Shaping a minibinder for an Amycolatopsis helix-turn-helix protein

The starting design is a 63-residue, three-helix minibinder that sits against a helix-turn-helix protein from an unclassified Amycolatopsis. Every structure and binding outcome here is computed, and none has been measured.

Target: MEVELSNVIGAHIKVKRTAAGLNLPQLAERSGVAVSTISRIESGAKLPTLPTLLSLDRVLDLELAQLLADLGARSRRNLPEFEEYLRQKYGMPEEAIADIAAYFHKEATDN

Starting design: MSELEKELEKAEKSLKKLIKKVKNYIKKRGASKEEIEEVVEIMKILYYAALGKSSPFKKYLSQ

The predicted pose of the binder on its target:
């Protein structure tokens, strides 16, 4: 599931780049992101950082807010499973689990 | 720099601190280099998922 998100983001970027009529070197030049980084992102081999996504968005108009909102809806169920994985495999204390949960809940809801 | 970019940079900085704490903990519990990398990737994916639903990002969407 985690690898699936990297593939979704990468495919989206490739679609937008191709629609803009740009090859990888052209996108790299305009965005300031290295060609190898763009290539690995598009193939799903690398999950981009937010600064990298914003740099690409400036050139391609990725509709980034909608893309991330859609990914949020898909991936929400993984947080409880990740928490349980950390608890069961590494004996992570409840205080640390709560810090993780609070971080991701705050970023998701902010209500 | 835009207001959204500033908010994203703050949130990403906080994520890096959280990732560092988690890495240190599971390393002490015997996690291999590969296991640590997998956990970090999961945390980054969860971060992107949370961002898509966050109020600052939703506000950006409505513009």
């Amino acid at each position: 599931m985690e690898v699936e998100l990297s593939n979704v983001i990468g495919a989206h970027i490739k679609v937008k780049r191709t629609a803009a009529g740009l090859n990888l070197p052209q996108l790299a030049e305009r965005s300031g992101v290295a060609v190898s980084t763009i290539s690995r992102i598009e193939s799903g081999a690398k999950l981009p950082t937010l600064p990298t996504l914003l740099s690409l968005d400036r050139v391609l108009d990725l509709e980034l807010a909608q893309l991330l909102a859609d990914l949020g809806a898909r991936s929400r169920r993984n947080l409880p499973e990740f928490e349980e994985y950390l608890r069961q495999k590494y004996g992570m204390p409840e205080e640390a689990i709560a810090d993780i949960a609070a971080y991701f809940h705050k970023e998701a809801t902010d209500n | 720099m835009s207001e959204l970019e500033k908010e994203l940079e703050k949130a990403e900085k906080s994520l890096k601190k959280l990732i560092k704490k988690v890495k240190n903990y599971i390393k002490k519990r015997g996690a291999s280099k590969e296991e640590i990398e997998e956990v970090v990737e999961i945390m980054k994916i969860l971060y992107y998922a949370a961002l898509g639903k966050s109020s600052p990002f939703k506000k950006y969407l409505s513009q």

The binder's first helix runs along target Tyr90, Ile100 and Tyr103. Its second meets a hydrophobic surface that includes target Leu5, Phe82 and Phe104, and its third rests near target Leu64 and Leu68. Each variant makes substitutions in the current lead, the best binder so far.

Ala31Lys + Lys44Arg + Leu51Ile changes a loop alanine touching target Tyr90, a lysine grazing target Leu47 and a leucine against target Leu50. Is it predicted to bind more or less avidly than the starting design?

Result: Less avidly. No reliable pose emerges, so contacts cannot explain the loss.

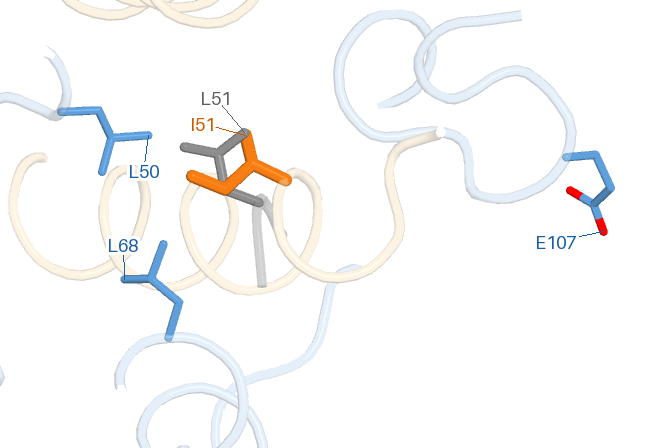
Leu51Ile near target Leu50, Leu68 and Glu107, with the old side chain gray, the new one orange and target residues blue. In every panel, a dashed line is a polar contact in that particular model; the text counts only contacts that most of the models share.

Val22Ile + Glu35Phe + Lys53Ser + Phe57Leu spans all three helices. Val22 touches target Ile100, Glu35 pairs with target Lys89, Lys53 lies near target Gly72 and Arg76, and Phe57 covers target Leu64 and Leu68. Is affinity likely to rise or fall?

Result: Likely to fall sharply. The binder's placement becomes uncertain. Removing a salt bridge and shrinking a hydrophobic contact may outweigh any relief of repulsion from target Arg76.

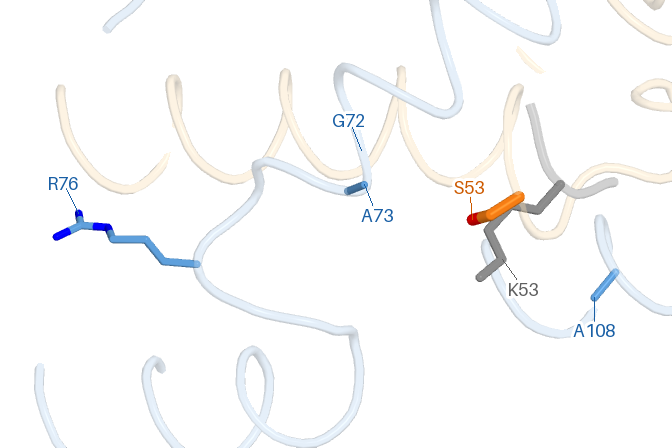
Lys53Ser near target Gly72, Arg76 and Ala108.

Val39Ile + Met43Leu reshapes two second-helix residues resting on target Phe82. Should it outperform the starting design?

Result: No, it is predicted to underperform, with no dependable pose. Both side chains stay hydrophobic, so their shape may matter here.

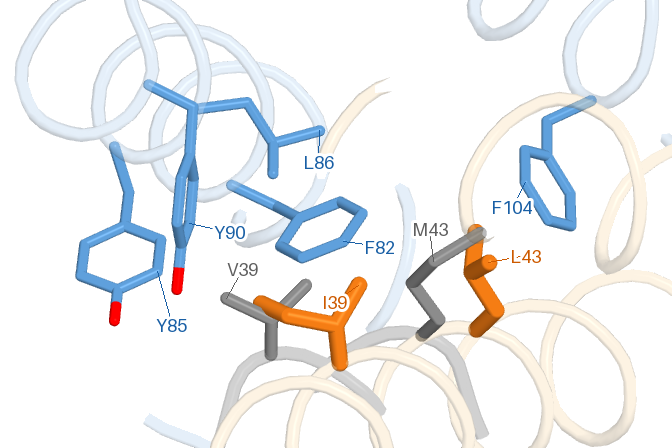
Val39Ile + Met43Leu near target Phe82, Leu86 and Phe104.

Tyr47Leu + Tyr48Val replaces neighboring rings on the second helix. Tyr47 touches target Tyr103, while Tyr48 nestles among target Ile9, Leu53 and Leu68 and hydrogen-bonds to the target backbone. Is predicted binding tighter or weaker?

Result: Much weaker. The variant finds no convincing placement, possibly because the smaller side chains leave space unfilled and cannot supply those hydrogen bonds.

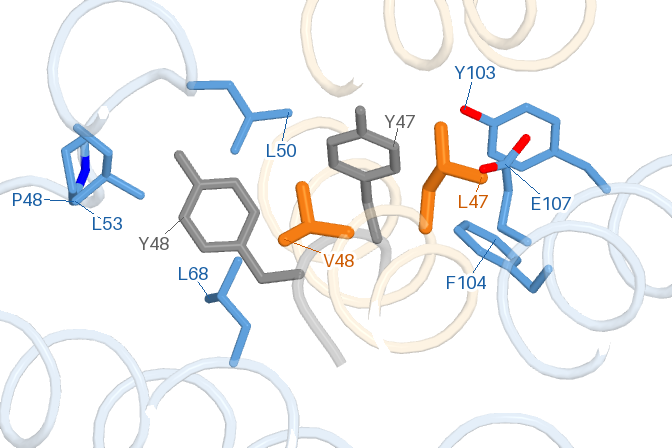
Tyr47Leu + Tyr48Val laid onto the earlier pose, near target Pro48, Leu68 and Tyr103.

In Glu41Tyr + Gly52Val + Leu61Gly, the original glutamate has no steady partner, the glycine brushes target Leu68 and the leucine touches target Ala65. Is the variant likely to gain or lose affinity?

Result: Likely to lose it, and the pose is unresolved. Glycine at 61 removes a hydrophobic side chain and could loosen the third helix.

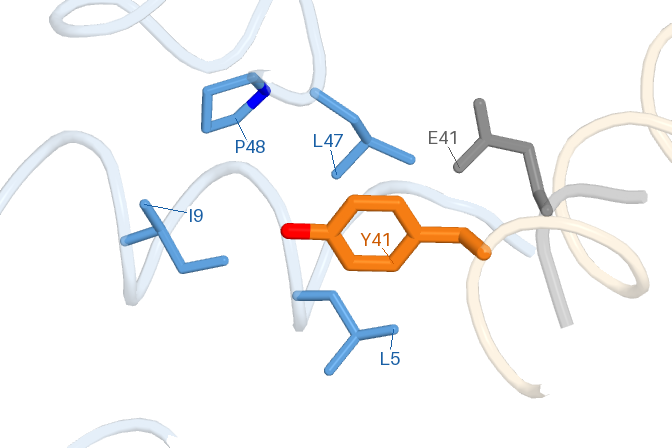
Glu41Tyr near target Leu5, Ile9 and Leu47.

Leu4Phe + Glu7Lys + Ser14Arg alters the first helix, where Leu4 and Glu7 lack steady target contacts and Ser14 grazes target Tyr103. Should it outperform the starting design?

Result: Yes, by a large predicted margin, and it becomes the current lead. Arg14 lies against target Tyr103 and forms a salt bridge with target Glu107, a pairing suited to its long, positively charged side chain. Phe4 only brushes target Asn111 and Lys7 has no steady partner, so Arg14 is a plausible contributor, though it is not tested alone.

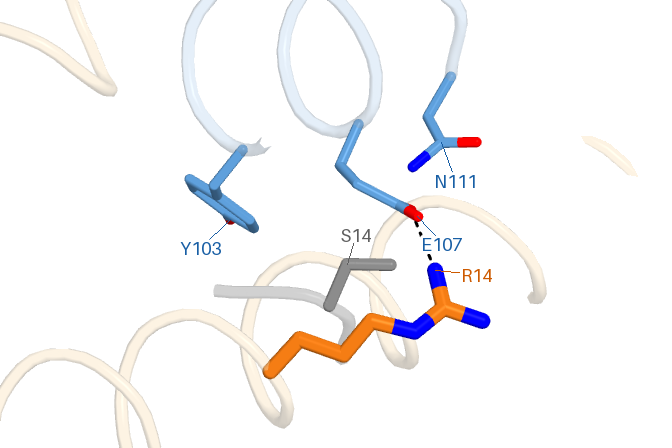
Ser14Arg near target Tyr103, Glu107 and Asn111.

Lys44His + Leu46Phe changes a second-helix lysine on target Leu47 and a leucine among target Asn78, Leu79, Phe82 and Phe104. Is it expected to bind more or less avidly than the current lead?

Result: More avidly, and both substitutions carry forward. Each retains those contacts, and Phe46 adds target Arg77. A larger ring may fill this partly aromatic pocket better, although the two effects cannot be separated.

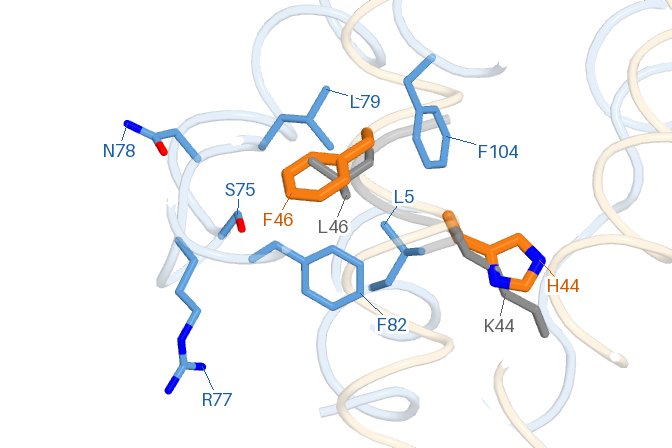
Lys44His + Leu46Phe near target Leu5, Arg77, Phe82 and Phe104.

Arg14Phe + Ile45Leu + Leu51Met replaces the arginine paired with target Glu107, an isoleucine on target Leu5 and Ser75, and a leucine on target Leu50 and Leu68. Is affinity likely to rise or fall?

Result: Likely to fall. Phe14 still touches target Tyr103 but cannot form the salt bridge. Leu45 adds target Arg74 and Met51 trades target Leu68 for Glu107, apparently without making up for the missing charge pair.

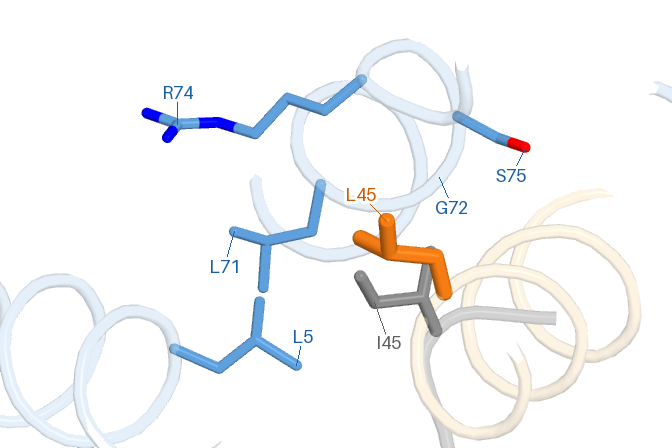
Ile45Leu near target Leu5, Arg74 and Ser75.

Leu18Phe + Val39Phe introduces rings where the leucine meets target Asp99, Ile100 and Tyr103 and the valine meets target Phe82. Should it outperform the current lead?

Result: No, it is predicted to underperform badly. Crowding at already occupied sites is plausible, but there is no trustworthy pose to confirm it.

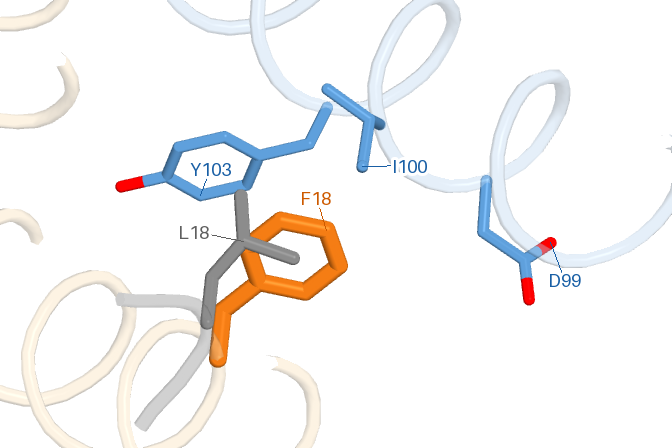
Leu18Phe near target Asp99, Ile100 and Tyr103.

Tyr47Phe + Tyr48Phe + Ala49Arg + Ala50Ile rewrites a turn of the second helix. Tyr47 touches target Tyr103, and Tyr48 sits among target leucines while hydrogen-bonding to the backbone of target Pro48. Ala49 skims target Leu68, Ala69 and Gly72, and Ala50 meets target Ala108. Is predicted binding tighter or weaker?

Result: Tighter, and all four join the current lead. Phe47 now touches target Leu50, Phe48 contacts target Leu5, Ile9, Leu68 and Leu71, and Ile50 reaches target Phe104 and Glu107. Arg49 hydrogen-bonds to the backbone of target Gly72, Ser75 and Arg77. Together, fuller packing and these new bonds probably more than replace the one Tyr48 made.

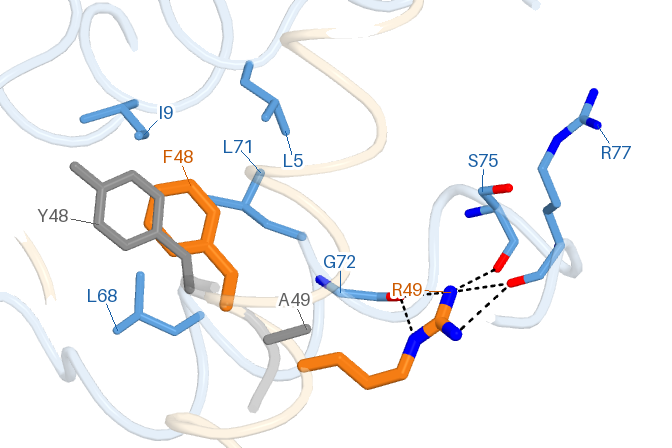
Tyr48Phe + Ala49Arg near target Ile9, Leu68, Gly72, Ser75 and Arg77.

Glu12Asp + Val39Glu + Glu41Asp changes a glutamate hydrogen-bonded to the backbone of target Leu50, a valine on target Phe82 and Leu86, and a glutamate on target Val3 and Leu5. Is it likely to gain or lose affinity?

Result: Likely neither, so the current lead stays. Asp12 loses the backbone bond and Asp41 keeps only target Leu5. Glu39 hydrogen-bonds to target Tyr85 and Tyr90, which may offset the shorter reach of the aspartates.

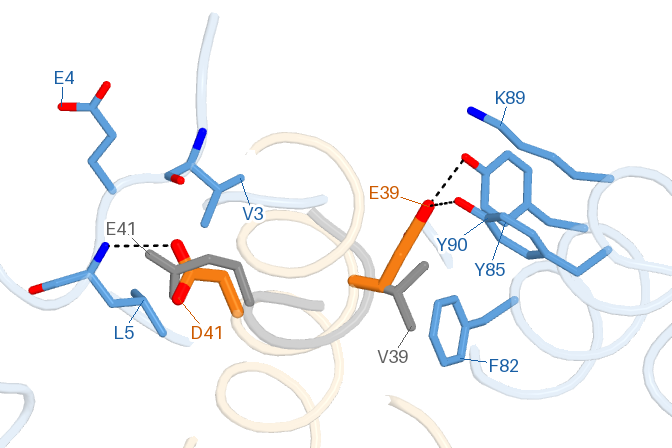
Val39Glu + Glu41Asp near target Leu5, Tyr85 and Tyr90.

Phe48Leu + Ile50Val + Leu51Lys alters the ring among the target's leucines, the isoleucine on target Phe104, and the leucine on target Leu50 and Leu68. Should it outperform the current lead?

Result: No, they are predicted to perform alike, and the lead is unchanged. Leu48 remains among the leucines, suggesting that a ring is optional there. Val50 loses target Phe104, while Lys51 gains a possibly compensating salt bridge with target Glu107.

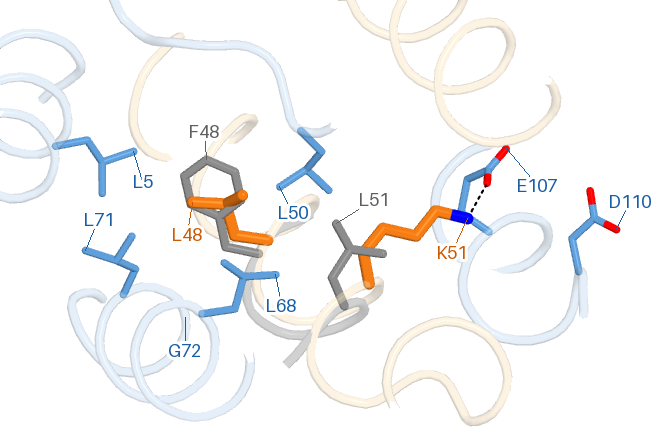
Phe48Leu + Leu51Lys near target Leu50, Leu68 and Glu107.

In Glu12Arg + Lys16Val + Tyr25Phe + Pro56Glu, the original glutamate and tyrosine hydrogen-bond to the backbone at target Leu50 and Gly91, respectively. The lysine grazes target Thr49, and the proline grazes target Asn111. Is the variant expected to bind more or less avidly?

Result: Less avidly. Arg12 touches target Pro51 and Phe25 lies along target Tyr90 through Pro93, but both backbone bonds disappear, which may explain the decline. Val16 and Glu56 make little or no contact.

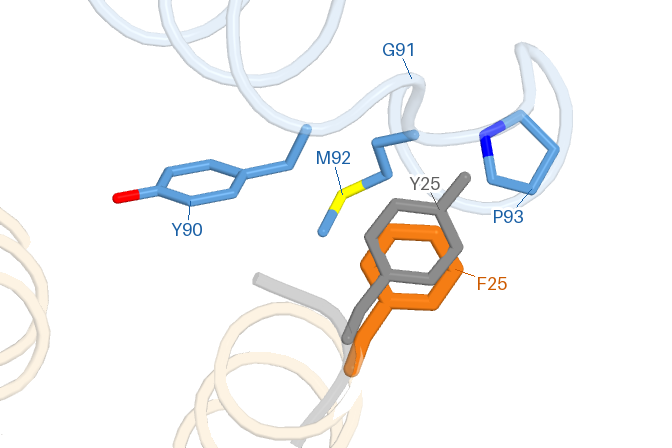
Tyr25Phe near target Tyr90, Gly91, Met92 and Pro93.

Tyr25Phe + Arg49Lys + Tyr60Val changes the tyrosine bonded to target Gly91, the arginine bonded to target Gly72, Ser75 and Arg77, and a third-helix tyrosine brushing target Leu54 and Arg58. Is affinity likely to rise or fall?

Result: Likely to fall steeply. Phe25 and Lys49 stay against the target but lose their hydrogen bonds, and Val60 has no steady contact. Lysine preserves the charge, yet its single amino group probably cannot span the backbone as arginine's branched tip does.

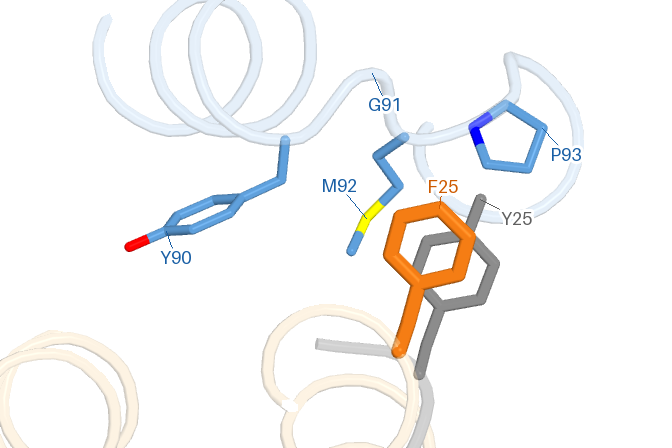
Tyr25Phe beside target residues Tyr90 through Pro93.

Val22Lys + Phe47Thr + Phe48Tyr + Ser54Gly changes residues that respectively touch target Ile100, touch target Leu50, sit among the target's leucines and hydrogen-bond to target Asn111. Should it outperform the current lead?

Result: No, it is predicted to fall far short, without a credible pose. Tyrosine at 48 was accommodated in earlier leads, so suspicion falls more on the charge at 22, the missing ring at 47 or the lost serine.

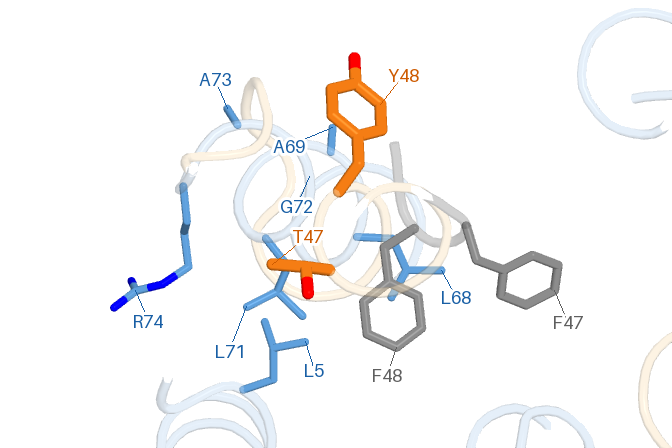
Phe47Thr + Phe48Tyr laid onto the earlier pose, near target Leu5, Leu68 and Leu71.

Arg29Ile + Glu41Arg + Ile50Phe replaces an arginine hydrogen-bonded to the backbone of target Tyr90, a glutamate on target Val3 and Leu5, and an isoleucine on target Phe104, Glu107 and Ala108. Is predicted binding tighter or weaker?

Result: Much weaker. Ile29 loses the hydrogen bond and Arg41 keeps only target Leu5. Neither Phe50 nor binder Met43 now touches target Phe104, hinting that the bulkier ring disturbs nearby packing.

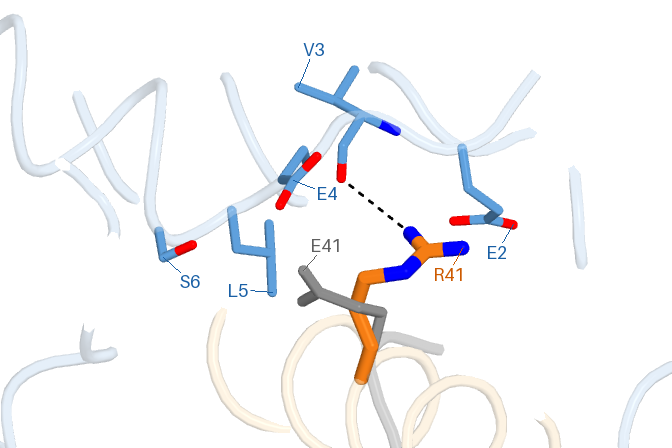
Glu41Arg near target Val3, Glu4 and Leu5.

The best design overall carries Leu4Phe + Glu7Lys + Ser14Arg + Lys44His + Leu46Phe + Tyr47Phe + Tyr48Phe + Ala49Arg + Ala50Ile. It has a confidently modelled interface and is predicted to bind far better than the start.

Final design: MSEFEKKLEKAEKRLKKLIKKVKNYIKKRGASKEEIEEVVEIMHIFFFRILGKSSPFKKYLSQ

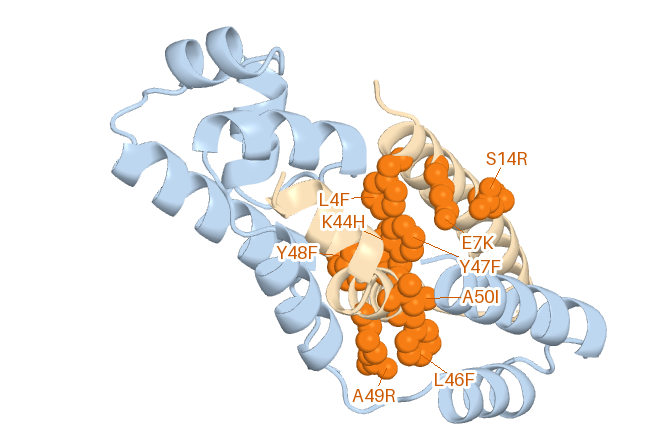
The final complex, with the target pale blue, the binder pale orange and side chains that differ from the start as orange spheres.

The predictions favor a hydrophobic second helix, with phenylalanine at binder position 46 against target Phe82 and Phe104, a ring at 47, phenylalanine or leucine at 48, and isoleucine or valine at 50. Around that core, they favor binder Arg14 paired with target Glu107, and backbone hydrogen bonds supplied by binder Tyr25, Arg29 and Arg49.

Because the substitutions come in groups, these preferences are inferences. They argue for keeping binder Leu18 and Val22 against target Ile100, and for avoiding bulky rings at binder positions 18, 39 and 50, small side chains at 47, and swaps that preserve size or charge while giving up hydrogen bonds to the target's backbone.